The target is the antitoxin Xre/MbcA/ParS-like toxin-binding domain-containing protein from Luteibacter.

Target sequence: MADRIMRRIADLAYGIDPDHQAVWDWLLLTPIQELGGRTAVEIALAGEGECVVSLLESVAAGKRNL

Starting nanobody, numbered sequentially along the chain: DVQLVESGGGLVQPGGSLRLSCAYSGSSLRLLGGDWYRQAPGKERELVAGILSISDDSADSTNYADSVKGRFTISRDSAKNTVYLQMNSLKPEDTAVYYCNATLYRRGRTRRYWGQGTQVTVSS

Computed backbone of the complex, before any changes:
Amino acid sequence: MADRIMRRIADLAYGIDPDHQAVWDWLLLTPIQELGGRTAVEIALAGEGECVVSLLESVAAGKRNL
Amino acid sequence: DVQLVESGGGLVQPGGSLRLSCAYSGSSLRLLGGDWYRQAPGKERELVAGILSISDDSADSTNYADSVKGRFTISRDSAKNTVYLQMNSLKPEDTAVYYCNATLYRRGRTRRYWGQGTQVTVSS
Repeated sequence: MADRIMRRIADLAYGIDPDHQAVWDWLLLTPIQELGGRTAVEIALAGEGECVVSLLESVAAGKRNL
Repeated sequence: DVQLVESGGGLVQPGGSLRLSCAYSGSSLRLLGGDWYRQAPGKERELVAGILSISDDSADSTNYADSVKGRFTISRDSAKNTVYLQMNSLKPEDTAVYYCNATLYRRGRTRRYWGQGTQVTVSS
């Protein structure tokens, strides 16, 4: 379950920014304030990854910025 | 406590091969990413290879510096808590101290750790 969500998150992030290093750094190390200040991976491994998916889908649709 | 130990460096002739290992230890660890950097005397530390391992059921994402593509391979073995760098067709310009950098998940936190470095010398 968590692995499928993590793959989805990675795929969405790479679709937004093809710079692999920037995506890597964001997924692993960047706190997401509106999601409690945890990183995308931390949220996903806690079982809450759908929140990150929803956020990235909104960014991909042009509805918000990161 | 988390510890990273690099090994596998040494002296090798041009055209030779070495396999570097980066073993991480600690309780309840999950490897999310592993990088190998190198630093030659008088030069800045540079990324050599990276592996992103956030999903068990899909292929890891890998990245290589142009200077090592086709010669070096990064991999991991989760059962042994180790990240590897296979270095083939070694050249004198590959001489450097090689450093492992691992991003590990434990107790709801991701943290980045560095090893102490291992010397690789490619010389006739």

Every structure here comes from a model, and every effect on binding is predicted from those structures rather than measured.

What happens when the nanobody's CDR1 takes the replacements R30→Y and L32→Y?

Prediction: The variant underperforms in silico, so the starting design remains the template, the best design so far. There, R30 forms a salt bridge with target D3, while L32 rests against target L28 and V41. The variant cannot be placed reliably, so lost charge pairing and crowding by the rings are only possible explanations.

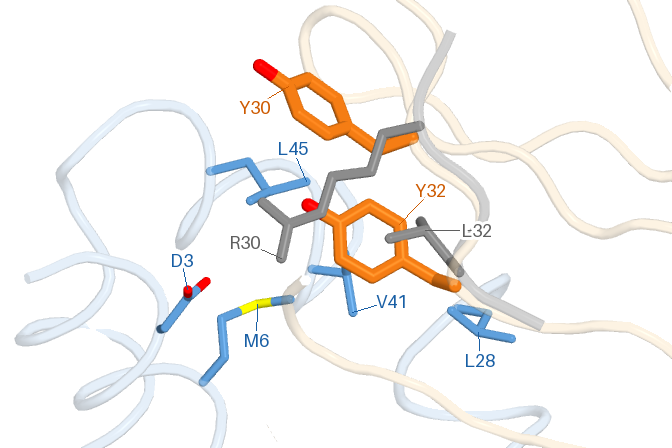
R30→Y and L32→Y are overlaid on the template's pose, with old side chains gray, new ones orange, and target D3, M6, L28, V41 and L45 blue. Only one of the repeated predictions is pictured each time, with dashes for its possible hydrogen bonds; the text follows the consensus of the predictions, so the two can differ.

How does the nanobody respond to G34→R in CDR1, D57→R in CDR2 and T110→R in CDR3?

Prediction: Modelled binding is much weaker. G34 has no stable contact and D57 only grazes target D3 and R7, but T110 hydrogen-bonds to the backbone of target L28 and, through its own backbone, to target E42. A long arginine may disrupt that close fit, though this step yields no dependable pose.

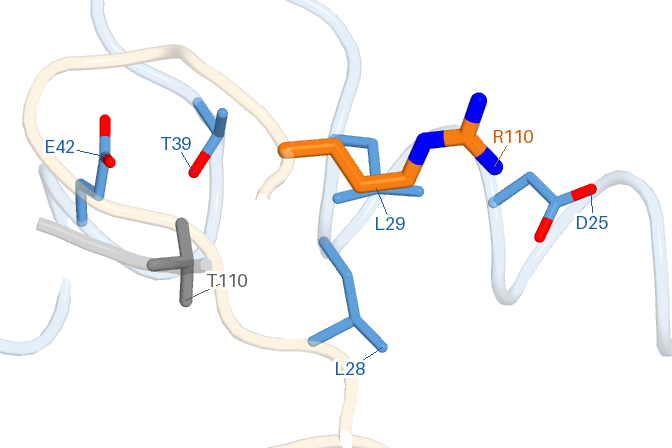
T110→R is overlaid on the template's pose beside target D25, L28, L29, T39 and E42.

What comes of pairing I54→L in CDR2 with T103→V in CDR3?

Prediction: The pair outperforms the template in silico and takes its place. I54 sat against target M6, whereas L54 lightly brushes target D3, M6, A10, L27, L28 and V41. V103 keeps the contact with target L28 and adds L29. Trading a hydroxyl for a methyl plausibly suits those leucines, although either replacement could be responsible.

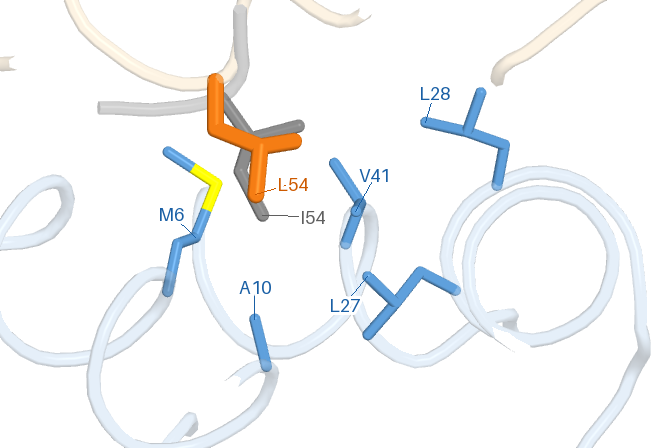
I54→L is shown with target M6, A10, L27, L28 and V41.

Suppose the next step combines the reversal L54→I with Y105→H in CDR3?

Prediction: Computed binding weakens. I54 settles back on target M6. Y105 lay against target E42 and L45, but the smaller histidine keeps only L45, and nanobody S61 loses its contact with target W24. Reduced coverage of the target may be the cost.

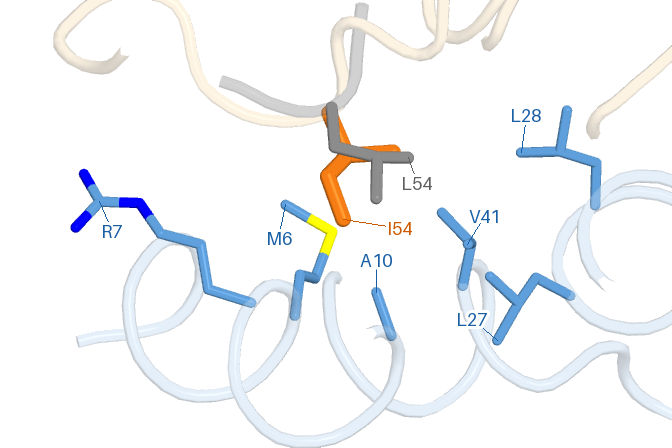
L54→I appears among target M6, R7, A10, L27, L28 and V41.

What do L31→F and D35→Y do in CDR1?

Prediction: Binding is predicted to be stronger, and both join the template. Position 31 makes no lasting contact before or after. D35 made none either, but Y35 leans on target W24. That meeting of aromatic rings is the likelier explanation, though nanobody R30 also gains a contact with target L45.

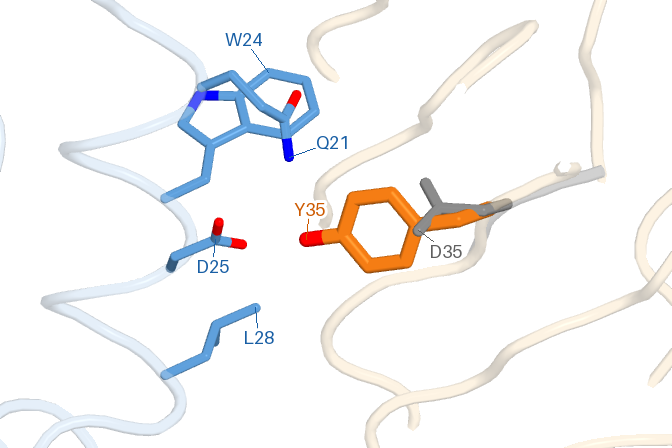
D35→Y is drawn with target Q21, W24, D25 and L28.

How about G33→A in CDR1 together with R107→G in CDR3?

Prediction: This step outperforms in silico, and both replacements carry forward. Neither original residue steadily touches the target. Afterwards, A33 just reaches target L28 and G107 still has no partner, so the contacts do little to explain the gain.

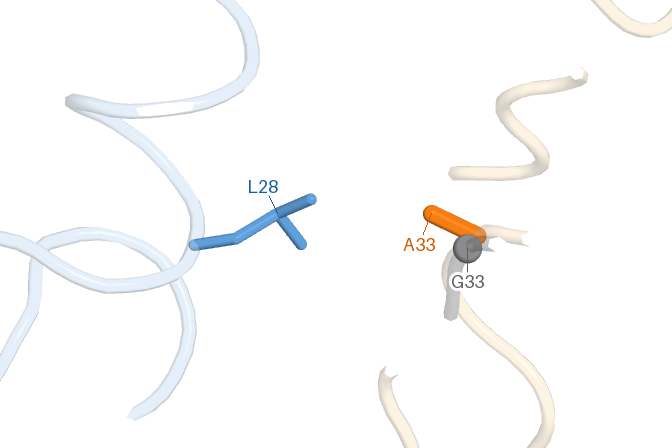
G33→A is shown beside target L28.

Where do L52→A in CDR2 and Y105→I in CDR3 lead?

Prediction: They lead to far weaker predicted binding. In the template, L52 nestles against target W24 and L28, and Y105 covers target E42 and L45. The variant's pose is uncertain, but shrinking both side chains probably removes useful packing.

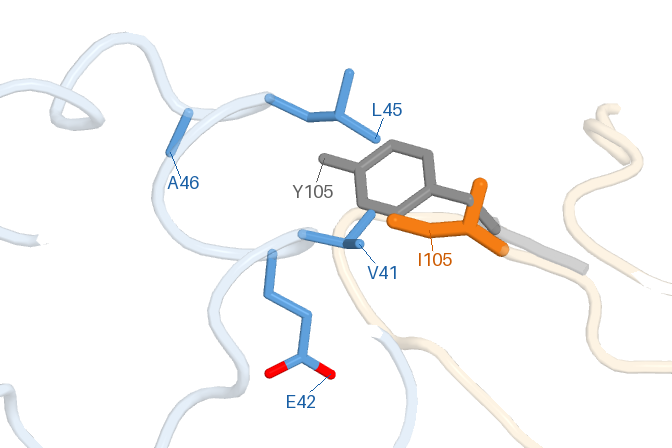
Y105→I appears with target V41, E42, L45 and A46.

And if Y35→D is combined with Y105→V?

Prediction: The variant underperforms by a wide margin in silico. D35 only skims target Q21 and W24, where tyrosine had rested on the tryptophan. V105 retains target L45 but not E42, and nanobody R30 loses target L45. Broad rings seem to suit these surfaces, though the step does not separate their contributions.

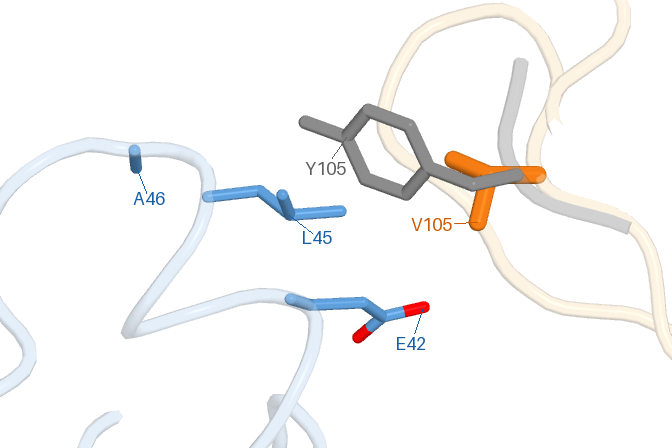
Y105→V is drawn beside target E42, L45 and A46.

What is the effect of L32→K in CDR1 with I51→L in CDR2?

Prediction: Expected binding is far weaker. I51 is only marginally in touch with target W24, whereas L32 sits on target L28 and V41. Putting a charge against that nonpolar patch is the more obvious suspect, but there is no trustworthy pose to confirm it.

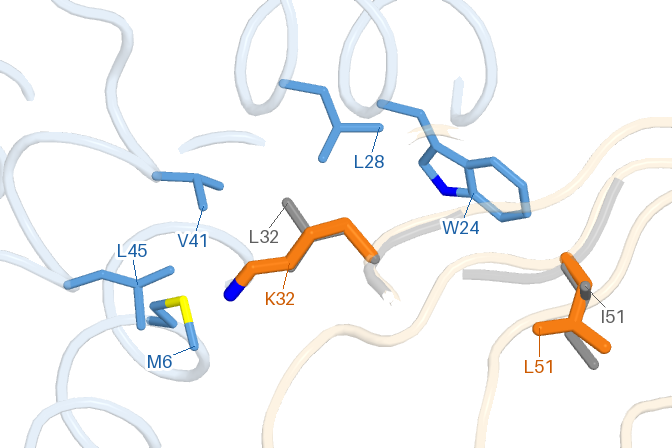
L32→K and I51→L are superimposed on the template's pose near target M6, W24, L28, V41 and L45.

How does a step across all three loops fare, with R30→L, S55→H and R111→E?

Prediction: It outperforms in silico and becomes the template. L30 gives up the salt bridge to target D3 but stays against target L45. H55 only brushes target D3 and M6, where serine had packed against D3, and position 111 has no steady contact either way.

Nearby, nanobody D56 escapes the like charge of target D3, meets target R4 and forms a salt bridge with target R7, which nanobody L54 now contacts too. Better charge matching may explain the gain, but no single replacement can claim it.

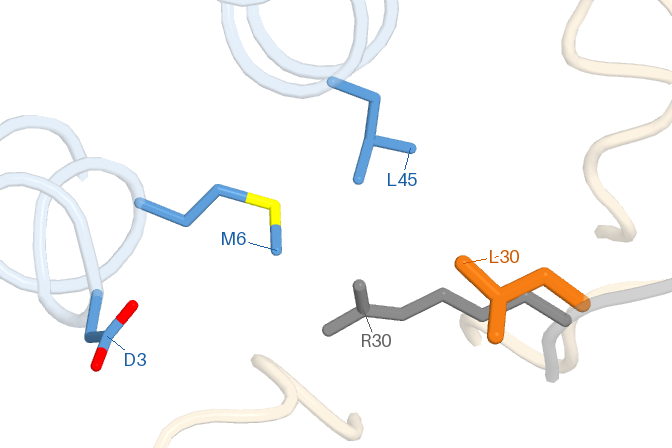
R30→L is shown with target D3, M6 and L45.

What if CDR2 receives L54→F and D56→Y?

Prediction: Modelled binding becomes much weaker. L54 lay against target M6 and R7, while F54 scarcely reaches target A10. Y56 contacts target D3 in place of R4 and R7, forfeiting the salt bridge. Nanobody L52 also loses target L28, and nanobody N63 loses target W24, suggesting that the rings unsettle the surrounding interface.

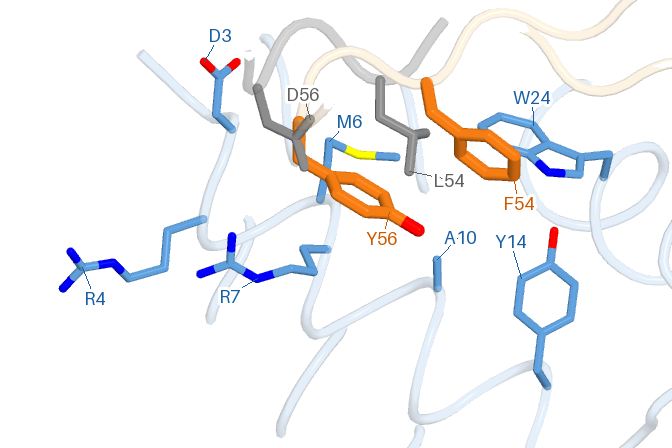
L54→F and D56→Y appear among target D3, R4, M6, R7, A10, Y14 and W24.

How do L32→F in CDR1 and G108→I in CDR3 compare with the template?

Prediction: They underperform it heavily in silico. L32 already fits against target L28 and V41, and G108 passes just within reach of target E42. Added bulk at either site, or the loss of glycine's flexibility, could be the trouble, but no reliable pose emerges.

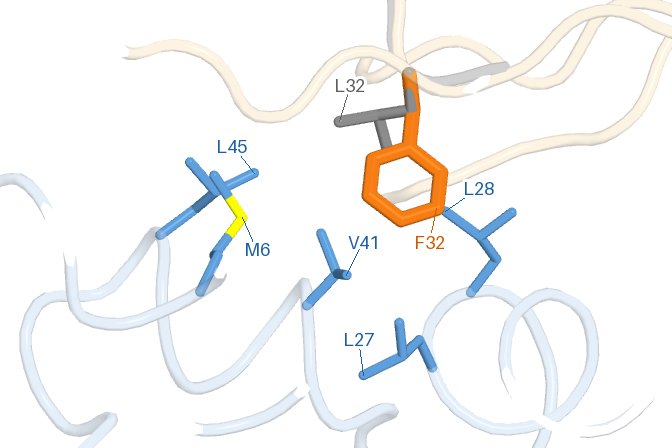
L32→F is laid over the template's pose with target M6, L27, L28, V41 and L45.

What follows from G50→Y and L54→R in CDR2?

Prediction: Computed binding is far weaker. G50 lies at the edge of target W24, perhaps with no room for a ring. L54 contacts target M6 and R7, so an arginine there could face a like charge. Both ideas are inferences, since the variant's placement is unresolved.

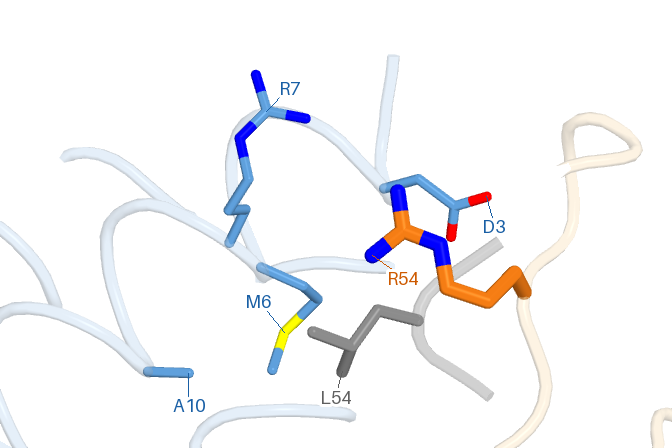
L54→R is drawn with target D3, M6, R7 and A10.

What about trimming a methyl from each of two residues, with A33→G and T110→S?

Prediction: The trimmed design underperforms in silico. Position 33 still grazes target L28. S110 preserves the hydrogen bonds to target L28 and E42 and adds one to target T39, but lacks threonine's packing against E42. That loss may matter, even though nanobody R112 picks up target L29.

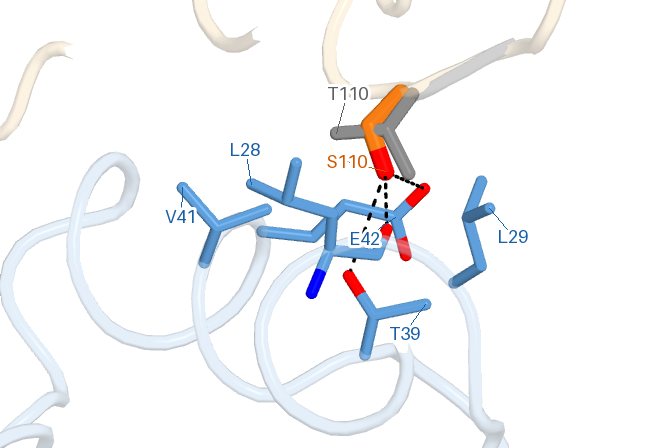
T110→S is shown among target L28, L29, T39, V41 and E42.

How does CDR3 handle Y105→R and G108→R?

Prediction: Binding is expected to be much weaker. Y105 lies along target E42 and L45, and G108 lightly touches E42. Arginine could in principle pair with that glutamate, but the model finds no convincing pose. Positive charge may be a poor substitute for the ring's packing, or the loop may need its glycine.

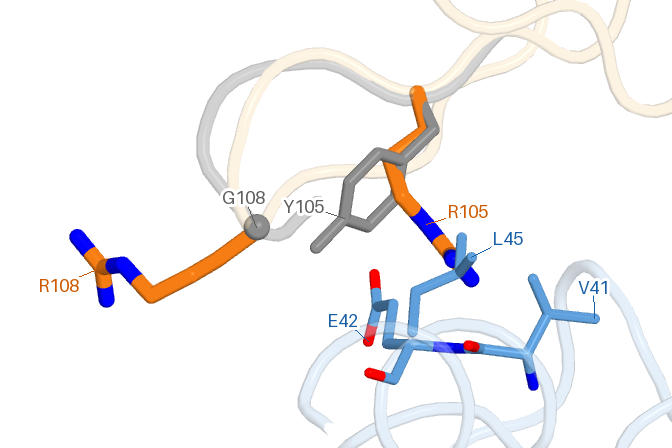
Y105→R and G108→R are overlaid on the template's pose beside target V41, E42 and L45.

What happens when T110→S is paired with L30→R?

Prediction: This combination has weaker predicted binding. R30 contacts target L45 as leucine did, without recovering its earlier salt bridge. S110 again gains target T39 and loses packing on target E42. Nanobody L54 and D56 also lose packing on target R7 and R4, respectively. Both serine variants underperform, which hints at a preference for threonine without isolating it.

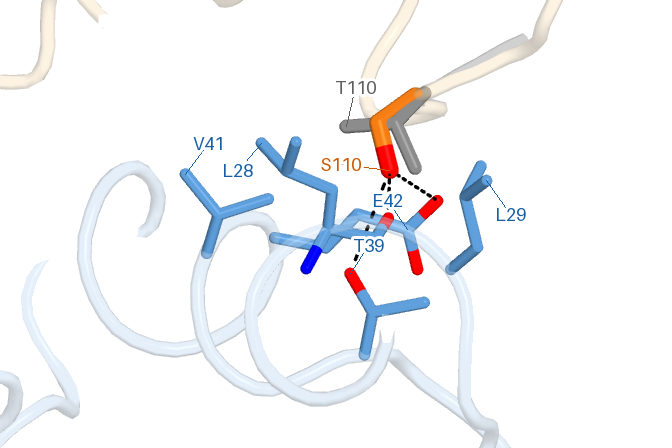
T110→S appears beside target L28, L29, T39, V41 and E42.

What results from L32→F and Y35→E in CDR1, plus R112→Q in CDR3?

Prediction: The variant greatly underperforms in silico. F32 adds target M6 and L45 to leucine's contacts with L28 and V41. E35 still touches target W24 but brings a negative charge near target D25, while Q112 trades arginine's salt bridge with D25 for contact with target L29. Nanobody D56 also loses target R4. Poorer charge matching may outweigh the extra packing, though phenylalanine itself could be unfavorable.

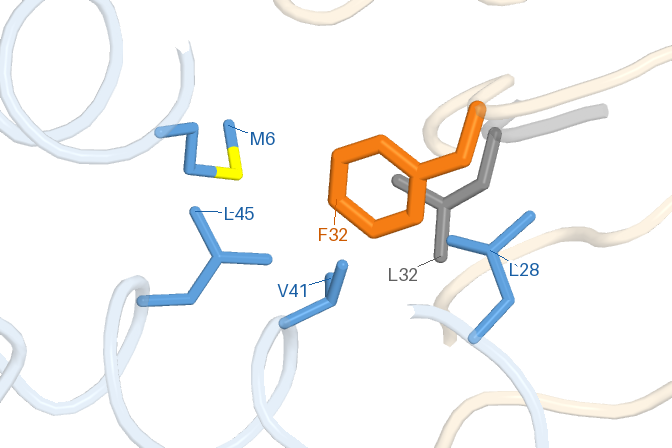
L32→F is drawn with target M6, L28, V41 and L45.

The best design overall is the template carrying R30→L, L31→F, G33→A, D35→Y, I54→L, S55→H, T103→V, R107→G and R111→E. Its predicted binding is far stronger than the starting nanobody's, and its interface is modelled with moderate confidence.

Final sequence: DVQLVESGGGLVQPGGSLRLSCAYSGSSLLFLAGYWYRQAPGKERELVAGILSLHDDSADSTNYADSVKGRFTISRDSAKNTVYLQMNSLKPEDTAVYYCNAVLYRGGRTERYWGQGTQVTVSS

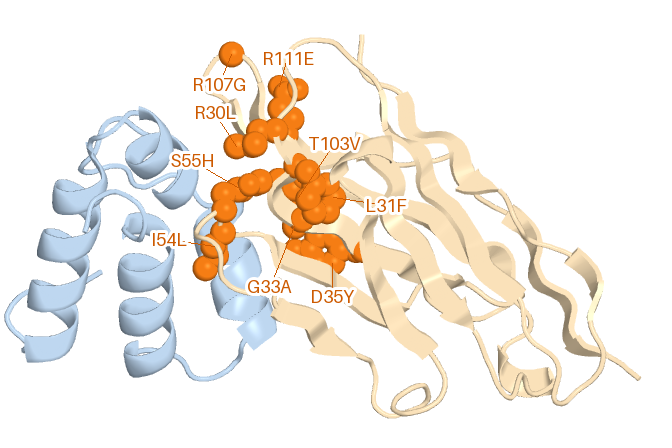
The whole final complex shows the target in pale blue and the nanobody in pale orange, with side chains that differ from the start as orange spheres.

For this target, the predictions favor medium-sized aliphatic side chains across the nonpolar surface. Nanobody L32, L52 and V103 surround target L28 and extend to V41, W24 and L29, respectively. Nanobody L54 covers target M6 and R7, and nanobody L30 meets target L45. Tyrosine is favored at nanobody position 35, against target W24, and at 105, against target E42 and L45. The framework contributes too, with L47, S61 and N63 gathered around target Q21 and W24.

Among polar contacts, the favored design pairs nanobody D56 with target R7 and nanobody R112 with target D25, while nanobody T110 hydrogen-bonds to target E42 and the backbone of L28.

Because replacements always came in groups, the warnings are tentative. On the nanobody, the predictions argue against rings or positive charges at 32 and 54, acidic residues at 35, bulk at 50 and 108, shrinking L52, and giving up Y105, T110 or either salt bridge.